The target was a DUF86 domain-containing protein from Pyrobaculum, or possibly one domain of it. Its binding site lay mostly along helices, with a hydrophobic middle, glutamates to one side and several lysines around the rim.

Target sequence: MAVLKELARSVLGYAAELDAYTKEDLEDAKKLYGAMYLLMSQSQALIDMAERAASLLGVAPRGYIDAGKILATHGVFSEEDLAHYISIVKFRNILVHKYQIVKTEIIKDSVLNRKYKKAVELALKILRHFEEDP

Starting design, a 69-residue minibinder: ASKSMSPAAIVRLLLSIAERKARREGPRASQKLRDAVAVAREILEENGDDVDDDEMFKVVLYYWVAAIP

This is the structural model for those sequences.
């Protein structure tokens, strides 16, 4: 429970830093790299939340996607939430491991259109599920 | 690694959600959303269960642009 709250604070904190980005900031190479770091770090915090939540449900996840499936099976995620979670996991993998295939326009779109807010929505959904005193 | 779902299963899930969104939006569905649906359908038609990682990542990027608000 305390771990989920700390991870949720990280997801929200990274979103708050991304909220401060302007269109002009994203034309600066150093700041663009900073935005990528924030997106990757936020995605990792959400993944950590999902893995922790799956463990709290009594299931040892066999990887990042499996954690999301466990949450969907237990009603924490809808099917649409699961699809969005999987897209976040895979987008994070692209940023970490396949950076060369991501055009800068996709990074700019993610920040300017506030796509990082989806991670916040999912994080809060996880947190709310476990905030009820069992 | 993505142990619990194949690349093809991921593409099918993303396609399913994108298609539902396109139906809800009707004629107002964006070209980006229509492209994401078309790309995912083409990949599944051409490859069936044999979708590779690069093909899956292409669908993920189209989905990210079109379907994440």
């Amino acid at each position: 429970m305390a771990v989920l709250k700390e991870l949720a604070r990280s997801v929200l904190g990274y979103a708050a830093e991304l909220d401060a980005y302007t269109k002009e900031d994203l034309e600066d190479a150093k700041k663009l790299y900073g935005a990528m770091y924030l997106l990757m770090s936020q995605s990792q915090a959400l993944i950590d939340m999902a893995e922790r939540a799956a463990s709290l449900l009594g299931v040892a996840p066999r990887g990042y996607i499996d954690a999301g499936k466990i949450l969907a099976t237990h009603g924490v995620f809808s099917e649409e939430d699961l699809a969005h979670y999987i897209s976040i996991v895979k987008f994070r993998n692209i940023l970490v491991h396949k950076y060369q295939i991501v055009k800068t326009e996709i990074i700019k779109d993610s920040v300017l259109n506030r796509k990082y807010k989806k991670a916040v929505e999912l994080a809060l959904k996880i947190l709310r599920h476990f905030e009820e005193d069992p | 690694a993505s142990k619990s779902m194949s690349p093809a299963a991921i593409v099918r899930l993303l396609l399913s959600i994108a298609e539902r969104k396109a139906r809800r939006e009707g004629p107002r569905a964006s070209q980006k959303l229509r492209d994401a649906v078309a790309v995912a359908r083409e990949i599944l038609e051409e490859n069936g269960d044999d979708v590779d990682d690069d093909e899956m990542f292409k669908v993920v990027l189209y989905y990210w642009v079109a379907a994440i608000p």

Every structure here, and every judgment that a change helped, hurt or preserved binding, was computed rather than measured.

The starting binder met the target in three regions. In its N-terminal loop, Ser4 and Met5 lay against the target's Ile65, Asp66, Lys69 and Ile86. Its first helix set Leu13, Leu14 and Ile17 around the target's Ala83, and its Arg20 paired with the target's Glu79. Its third helix and tail ran along the target from His84 to Lys98 and reached Lys115 and Lys118. Each variant was made from the best design so far and compared with it.

## Variant 1: S2L + I68V

S2L + I68V had lower predicted affinity than the starting design and was dropped. The binder's Ser2 had made no steady contact, whereas its Ile68 had rested against the target's His84 and Lys115. Valine is one carbon shorter and may have filled that space less well. The variant could not be placed reliably on the target, however, and the two replacements were not separated.

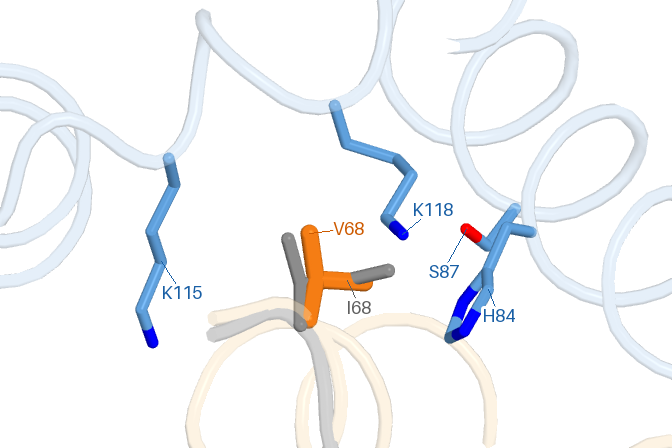
I68V beside the target's His84, Ser87, Lys115 and Lys118, with the old side chain gray, the new one orange and the target's residues blue. Only one of the repeated predictions is pictured each time, with dashes for its possible hydrogen bonds; the text goes by what most predictions agree on, which may be fewer bonds.

## Variant 2: K3S

K3S left predicted affinity about where it was, so the starting design stayed. The binder's Lys3 had only grazed the target's Arg62, and serine did the same. The long, positive side chain apparently contributed little from this loop position.

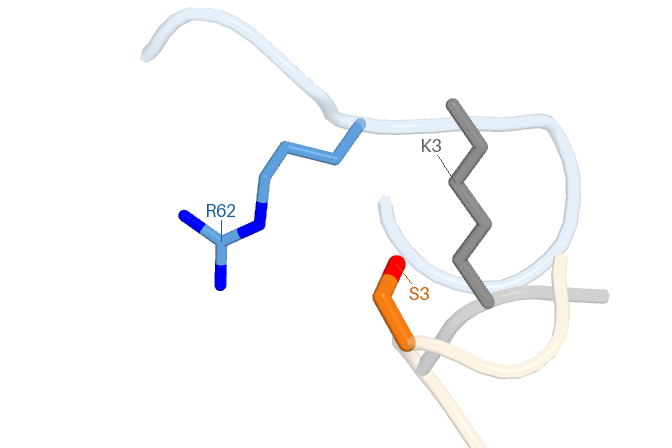
K3S near the target's Arg62.

## Variant 3: L14F + M56A

L14F + M56A came out behind in the prediction and was not kept. The binder's Leu14, in the first helix, had sat against the target's Ala83, and its Met56, in the third, had lain along the target's Lys90. A phenyl ring might crowd the first spot, and alanine would give up most of the packing at the second. With no trustworthy model of this complex, both remain guesses.

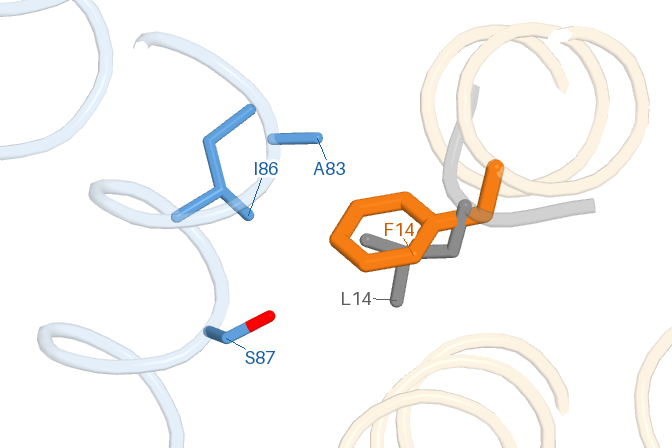
L14F with the target's Ala83, Ile86 and Ser87.

## Variant 4: R20H

With R20H, the prediction was essentially unchanged, and arginine was retained. The binder's Arg20 had formed a salt bridge with the target's Glu79, while the shorter, mostly neutral histidine found no lasting partner. Elsewhere, the binder's Leu61 picked up the target's Ile106. Either that compensated, or the bridge was worth little, as is common for ion pairs exposed to water.

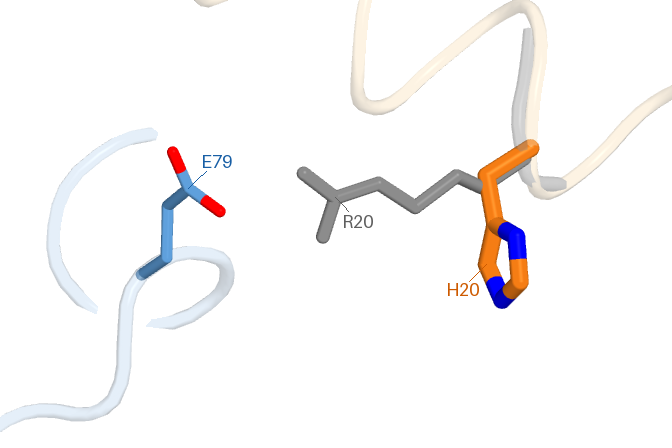
R20H and the target's Glu79.

## Variant 5: K3S + L13F

Predicted affinity was higher with K3S + L13F, which became the best design so far. In the binder's first helix, Leu13 had touched the target's Glu79, Leu82 and Ala83. Phenylalanine lay against Leu82 and Ala83 and extended to the target's Ile86, which the binder's Ile10 no longer reached. The binder's Ser3 now rested on the target's Arg62 and its Arg24 paired with the target's Glu80, among other small shifts.

Because K3S alone had made no difference, the gain probably came from L13F. A broad ring plausibly covered this hydrophobic patch better than leucine had.

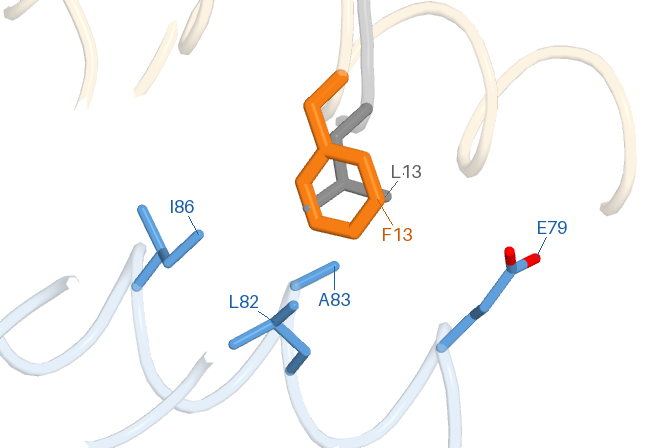
L13F against the target's Glu79, Leu82, Ala83 and Ile86.

## Variant 6: F57D

F57D came out far ahead in the prediction and was carried forward. In the binder's third helix, Phe57 had lain among the target's Lys90, Ile94 and Lys98, where it could touch the lysines' carbon chains but offered no opposite charge. Aspartate kept contact with Ile94 and Lys98 and added a salt bridge to the latter. The binder's Val60 also gained the target's Ile94, while its Leu61 lost Ile106.

As the only replacement, F57D accounted for the gain. The likely reason is that a carboxylate suited this lysine-flanked spot much better than an aromatic ring.

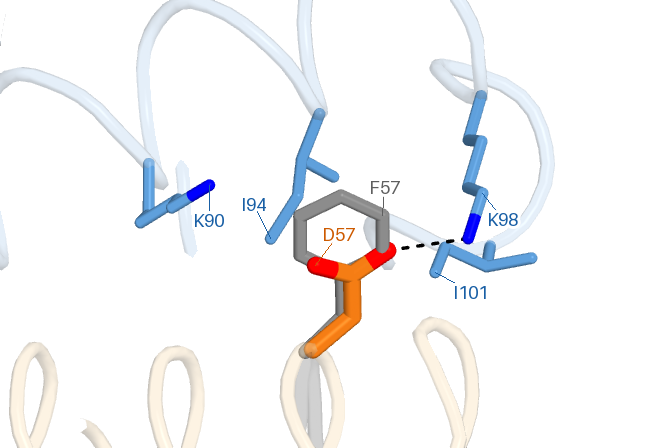
F57D among the target's Lys90, Ile94, Lys98 and Ile101.

## Variant 7: L61F + W64M

L61F + W64M gave much lower predicted affinity and was discarded. The binder's Trp64, in the third helix, had nestled among the target's Ser87, Ile88, Phe91 and Lys115 and hydrogen-bonded to Ser110. Methionine kept only Ser87, Phe91 and a backbone hydrogen bond to Lys115. One turn away, the binder's Leu61 had covered the target's Phe91 and Ile94, but phenylalanine met Ile106 instead. Both replacements disturbed the hydrophobic middle of the interface, and either could have been costly.

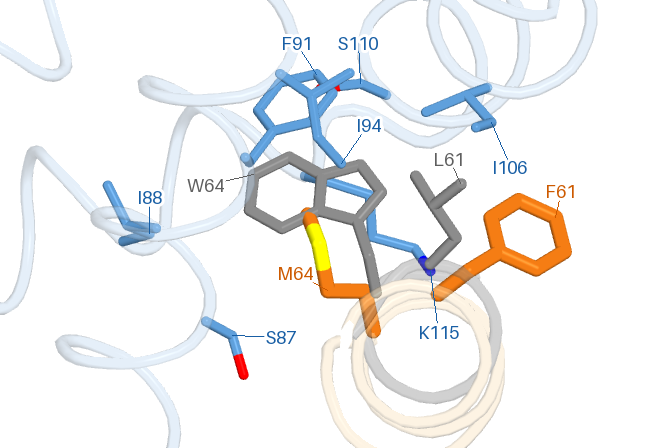
W64M and L61F with the target's Ser87, Ile88, Phe91, Ile94, Ile106, Ser110 and Lys115.

## Variant 8: I17L + D57A

I17L + D57A fell far behind in the prediction, and neither replacement was kept. Leucine at binder position 17 touched the same target residues as isoleucine, namely Glu79, Glu80 and Ala83. Alanine at 57 still met the target's Ile94 but lost both the packing and the salt bridge with Lys98. That loss is the more likely cause, given the result of F57D, although a cost from I17L cannot be excluded.

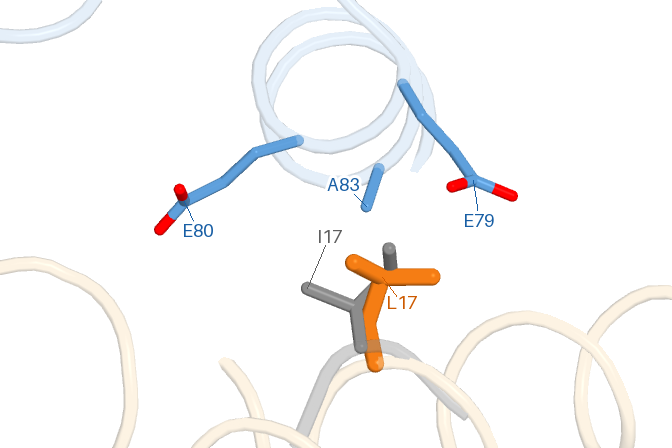
I17L beside the target's Glu79, Glu80 and Ala83.

## Variant 9: A1N + A67M

A1N + A67M came out ahead in the prediction and became the best design so far. The binder's Ala1 had brushed the target's Arg62 and Gly63, and asparagine made no steady contact. At the end of the binder's third helix, Ala67 had scarcely reached the target's His84, whereas methionine packed against it. A flexible, sulfur-containing side chain lying on the histidine ring is a reasonable explanation, but neither replacement was tested alone.

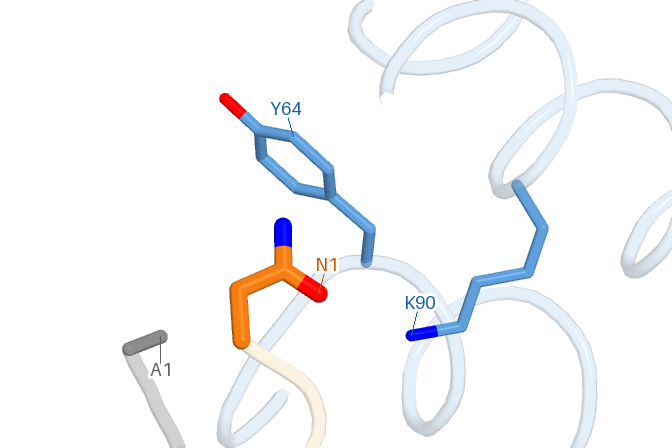
A1N, with the old binder laid onto the new pose and the target's Tyr64 and Lys90 drawn.

## Variant 10: W64D

Predicted affinity was far lower with W64D, so tryptophan stayed. Aspartate preserved the backbone hydrogen bond to the target's Lys115 but lost all the packing against Ser87, Ile88, Phe91 and Lys115, along with the bond to Ser110. The binder's Pro69 also left the target's Lys118. The replacement probably both emptied a largely hydrophobic pocket and placed a charge where it was poorly solvated.

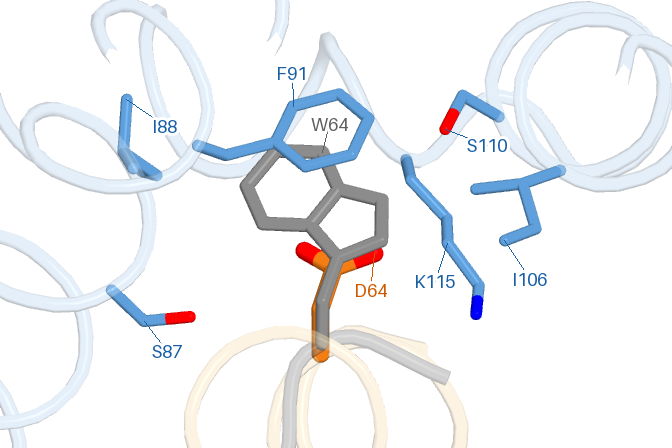
W64D among the target's Ser87, Ile88, Phe91, Ile106, Ser110 and Lys115.

## Variant 11: E55D + M56E

E55D + M56E came out level in the prediction and was not adopted. Binder position 55 had no steady target contact with either acid. At 56, glutamate lay along the target's Lys90 as methionine had, and added a salt bridge to it. The attraction may have only repaid the cost of taking water from the two charges, so a new salt bridge need not mean a gain.

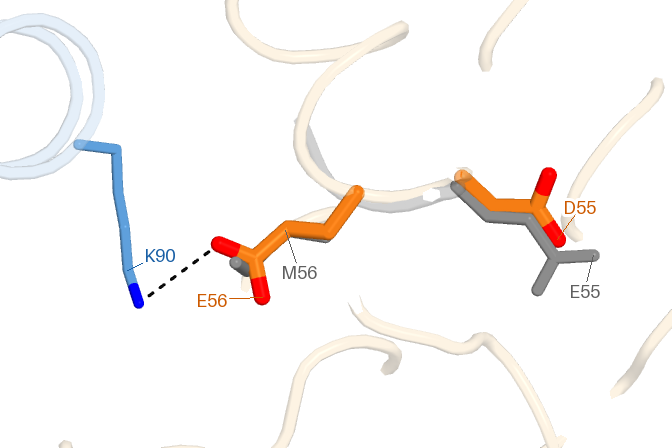
M56E and E55D near the target's Lys90.

## Variant 12: S4W + I17K

S4W + I17K lowered predicted affinity sharply and was set aside. The binder's Ser4 had touched the target's Asp66 and hydrogen-bonded to its backbone. Tryptophan also bonded to Asp66 and spread onto Lys69. Lysine at binder position 17 lost the target's Glu80 and formed a salt bridge with Glu79, which the binder's Arg20 gave up.

Farther off, the target's His84 lost its hydrogen bond with the binder's Tyr63 and its contact with the binder's Met67. This suggests that the binder sat differently overall, though which replacement moved it is unclear.

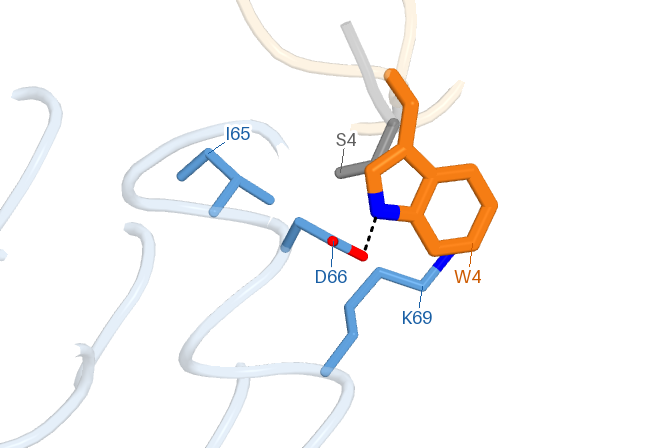
S4W beside the target's Ile65, Asp66 and Lys69.

## Variant 13: S4V

S4V made no appreciable difference to predicted affinity, and serine remained. Valine, which has no hydroxyl, lost the hydrogen bond and the packing with the target's Asp66. Meanwhile the backbone of the binder's Ser3 bonded to the target's Lys69, so the loop seems to have traded one modest contact for another.

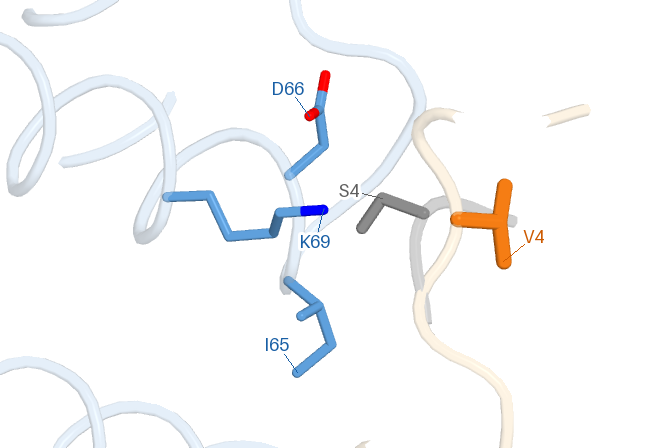
S4V with the target's Ile65, Asp66 and Lys69.

## Variant 14: N1S + W64F

The prediction put N1S + W64F on a par with the best design so far, which stood. Neither residue at binder position 1 held on to the target. Phenylalanine at 64 kept the target's Ile88, Phe91 and Lys115, and touched Ser110 without hydrogen-bonding to it. The binder's Val60 took up the contact with the target's Ser87, and its Val65 reached Ile106. Filling the pocket with an aromatic ring therefore appeared to matter more than the indole's hydrogen bond.

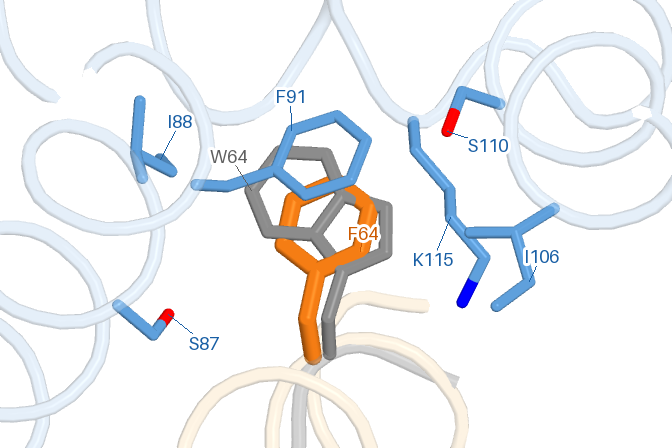
W64F among the target's Ser87, Ile88, Phe91, Ile106, Ser110 and Lys115.

## Variant 15: I68L

Predicted affinity held steady with I68L, which was not carried forward. In the binder's tail, leucine reproduced isoleucine's contacts with the target's His84, Lys115 and Lys118, including the backbone hydrogen bond to Lys115. The position seemed indifferent to branching in a hydrophobic side chain of this size.

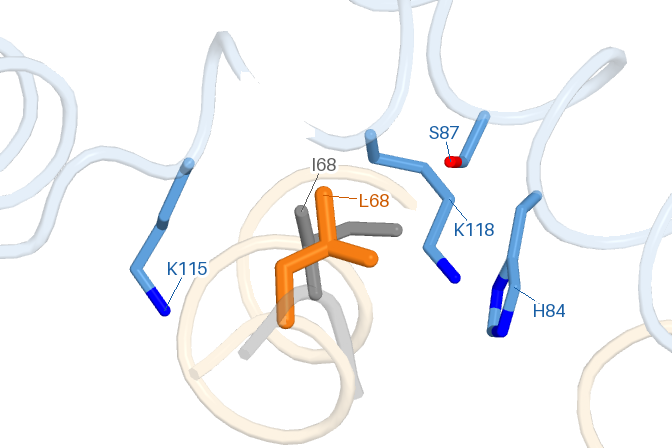
I68L beside the target's His84, Ser87, Lys115 and Lys118.

## Variant 16: M5R + M67F

M5R + M67F came out far behind in the prediction and was dropped. The binder's Met5 had lain against the target's Ile65 and Lys69. Arginine lost that packing and brought its positive charge close to the target's Arg62, and the neighbouring binder Ser4 came away from Asp66. Phenylalanine at 67 still touched the target's His84, but the binder's Tyr63 lost its hydrogen bond there. Repulsion at the loop is a plausible cause, though the bulkier ring may have contributed.

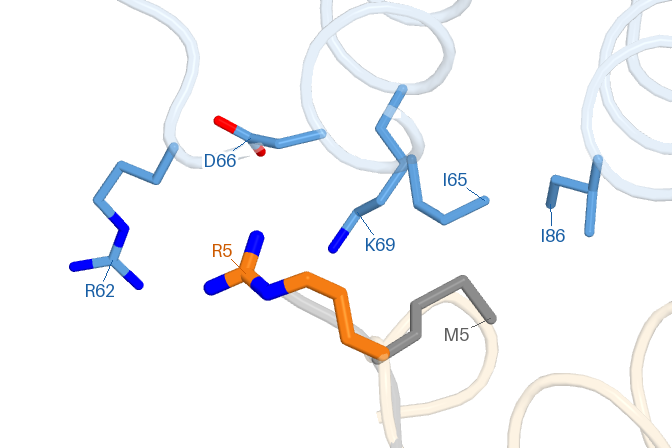
M5R with the target's Arg62, Ile65, Asp66, Lys69 and Ile86.

## Variant 17: S2L + F13K

With S2L + F13K, predicted affinity was lower, and the best design so far stayed. The binder's Phe13 had covered the target's Glu79, Leu82, Ala83 and Ile86. Lysine formed a salt bridge with Glu79 and still touched Leu82, but left Ala83 and Ile86. The ion pair probably did not make up for the lost packing. S2L may also have mattered, since position 2 lost its faint contact with the target's Ile65 and the binder's Ser4 lost its hydrogen bond to Asp66.

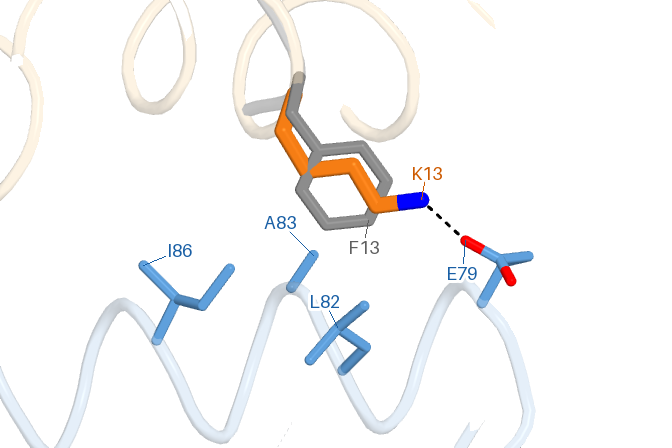
F13K against the target's Glu79, Leu82, Ala83 and Ile86.

## Variant 18: S3E + W64T

S3E + W64T came out behind in the prediction and was not kept. The binder's Ser3 had no steady contact by this stage, and glutamate merely skimmed the target's Tyr64 and Ile65. Threonine at 64 retained only the backbone hydrogen bond to the target's Lys115 and was presumably too small for the pocket. The drop was smaller than with W64D, perhaps because threonine is uncharged and the binder's Val60 now touched the target's Phe91.

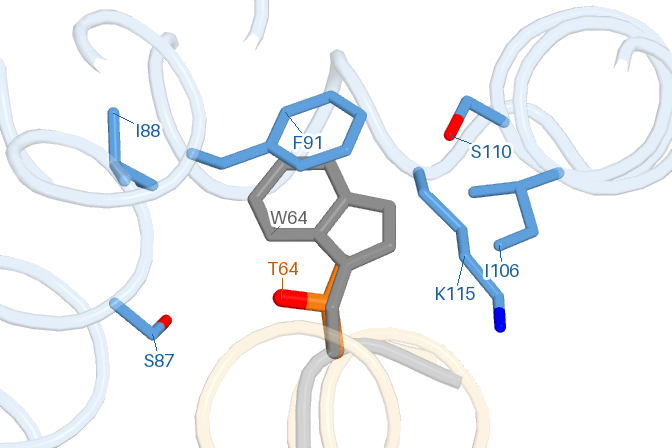
W64T among the target's Ser87, Ile88, Phe91, Ile106, Ser110 and Lys115.

## The best design and what the predictions favored

The best design overall was variant 9, carrying A1N + K3S + L13F + F57D + A67M. Its predicted affinity was far higher than that of the starting design, and its interface was modelled with confidence.

Final sequence: NSSSMSPAAIVRFLLSIAERKARREGPRASQKLRDAVAVAREILEENGDDVDDDEMDKVVLYYWVAMIP

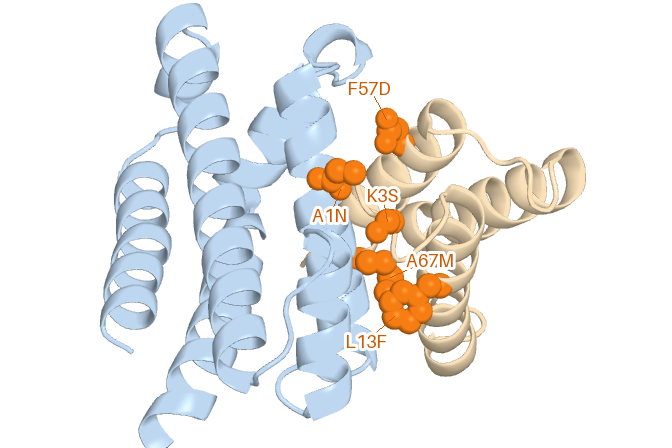
The whole final complex, with the target pale blue, the binder pale orange and the side chains that differ from the start as orange spheres.

The clearest preferences lay in the binder's third helix. The predictions favored an aromatic ring at 64, either tryptophan or phenylalanine, against the target's Ile88, Phe91 and Lys115, and an aspartate at 57 facing the target's Lys98. In the first helix they favored phenylalanine at 13, over the target's Leu82, Ala83 and Ile86. Isoleucine and leucine served about equally at 68. Evidence from paired replacements, which is less certain, supported methionine at 5 and 67, leucine at 14 and 61, and isoleucine at 17.

The predictions argued against small or charged residues at binder position 64 and against giving up the acid at 57. Variants with a positive charge at 5, 13 or 17 also fell behind, though each carried a second replacement. Positions 3, 4, 20, 55 and 56 each accepted at least one replacement with little effect. Overall, the predictions favored keeping the target's hydrophobic patches covered and placing a negative charge by its Lys98, while new salt bridges elsewhere brought no clear benefit.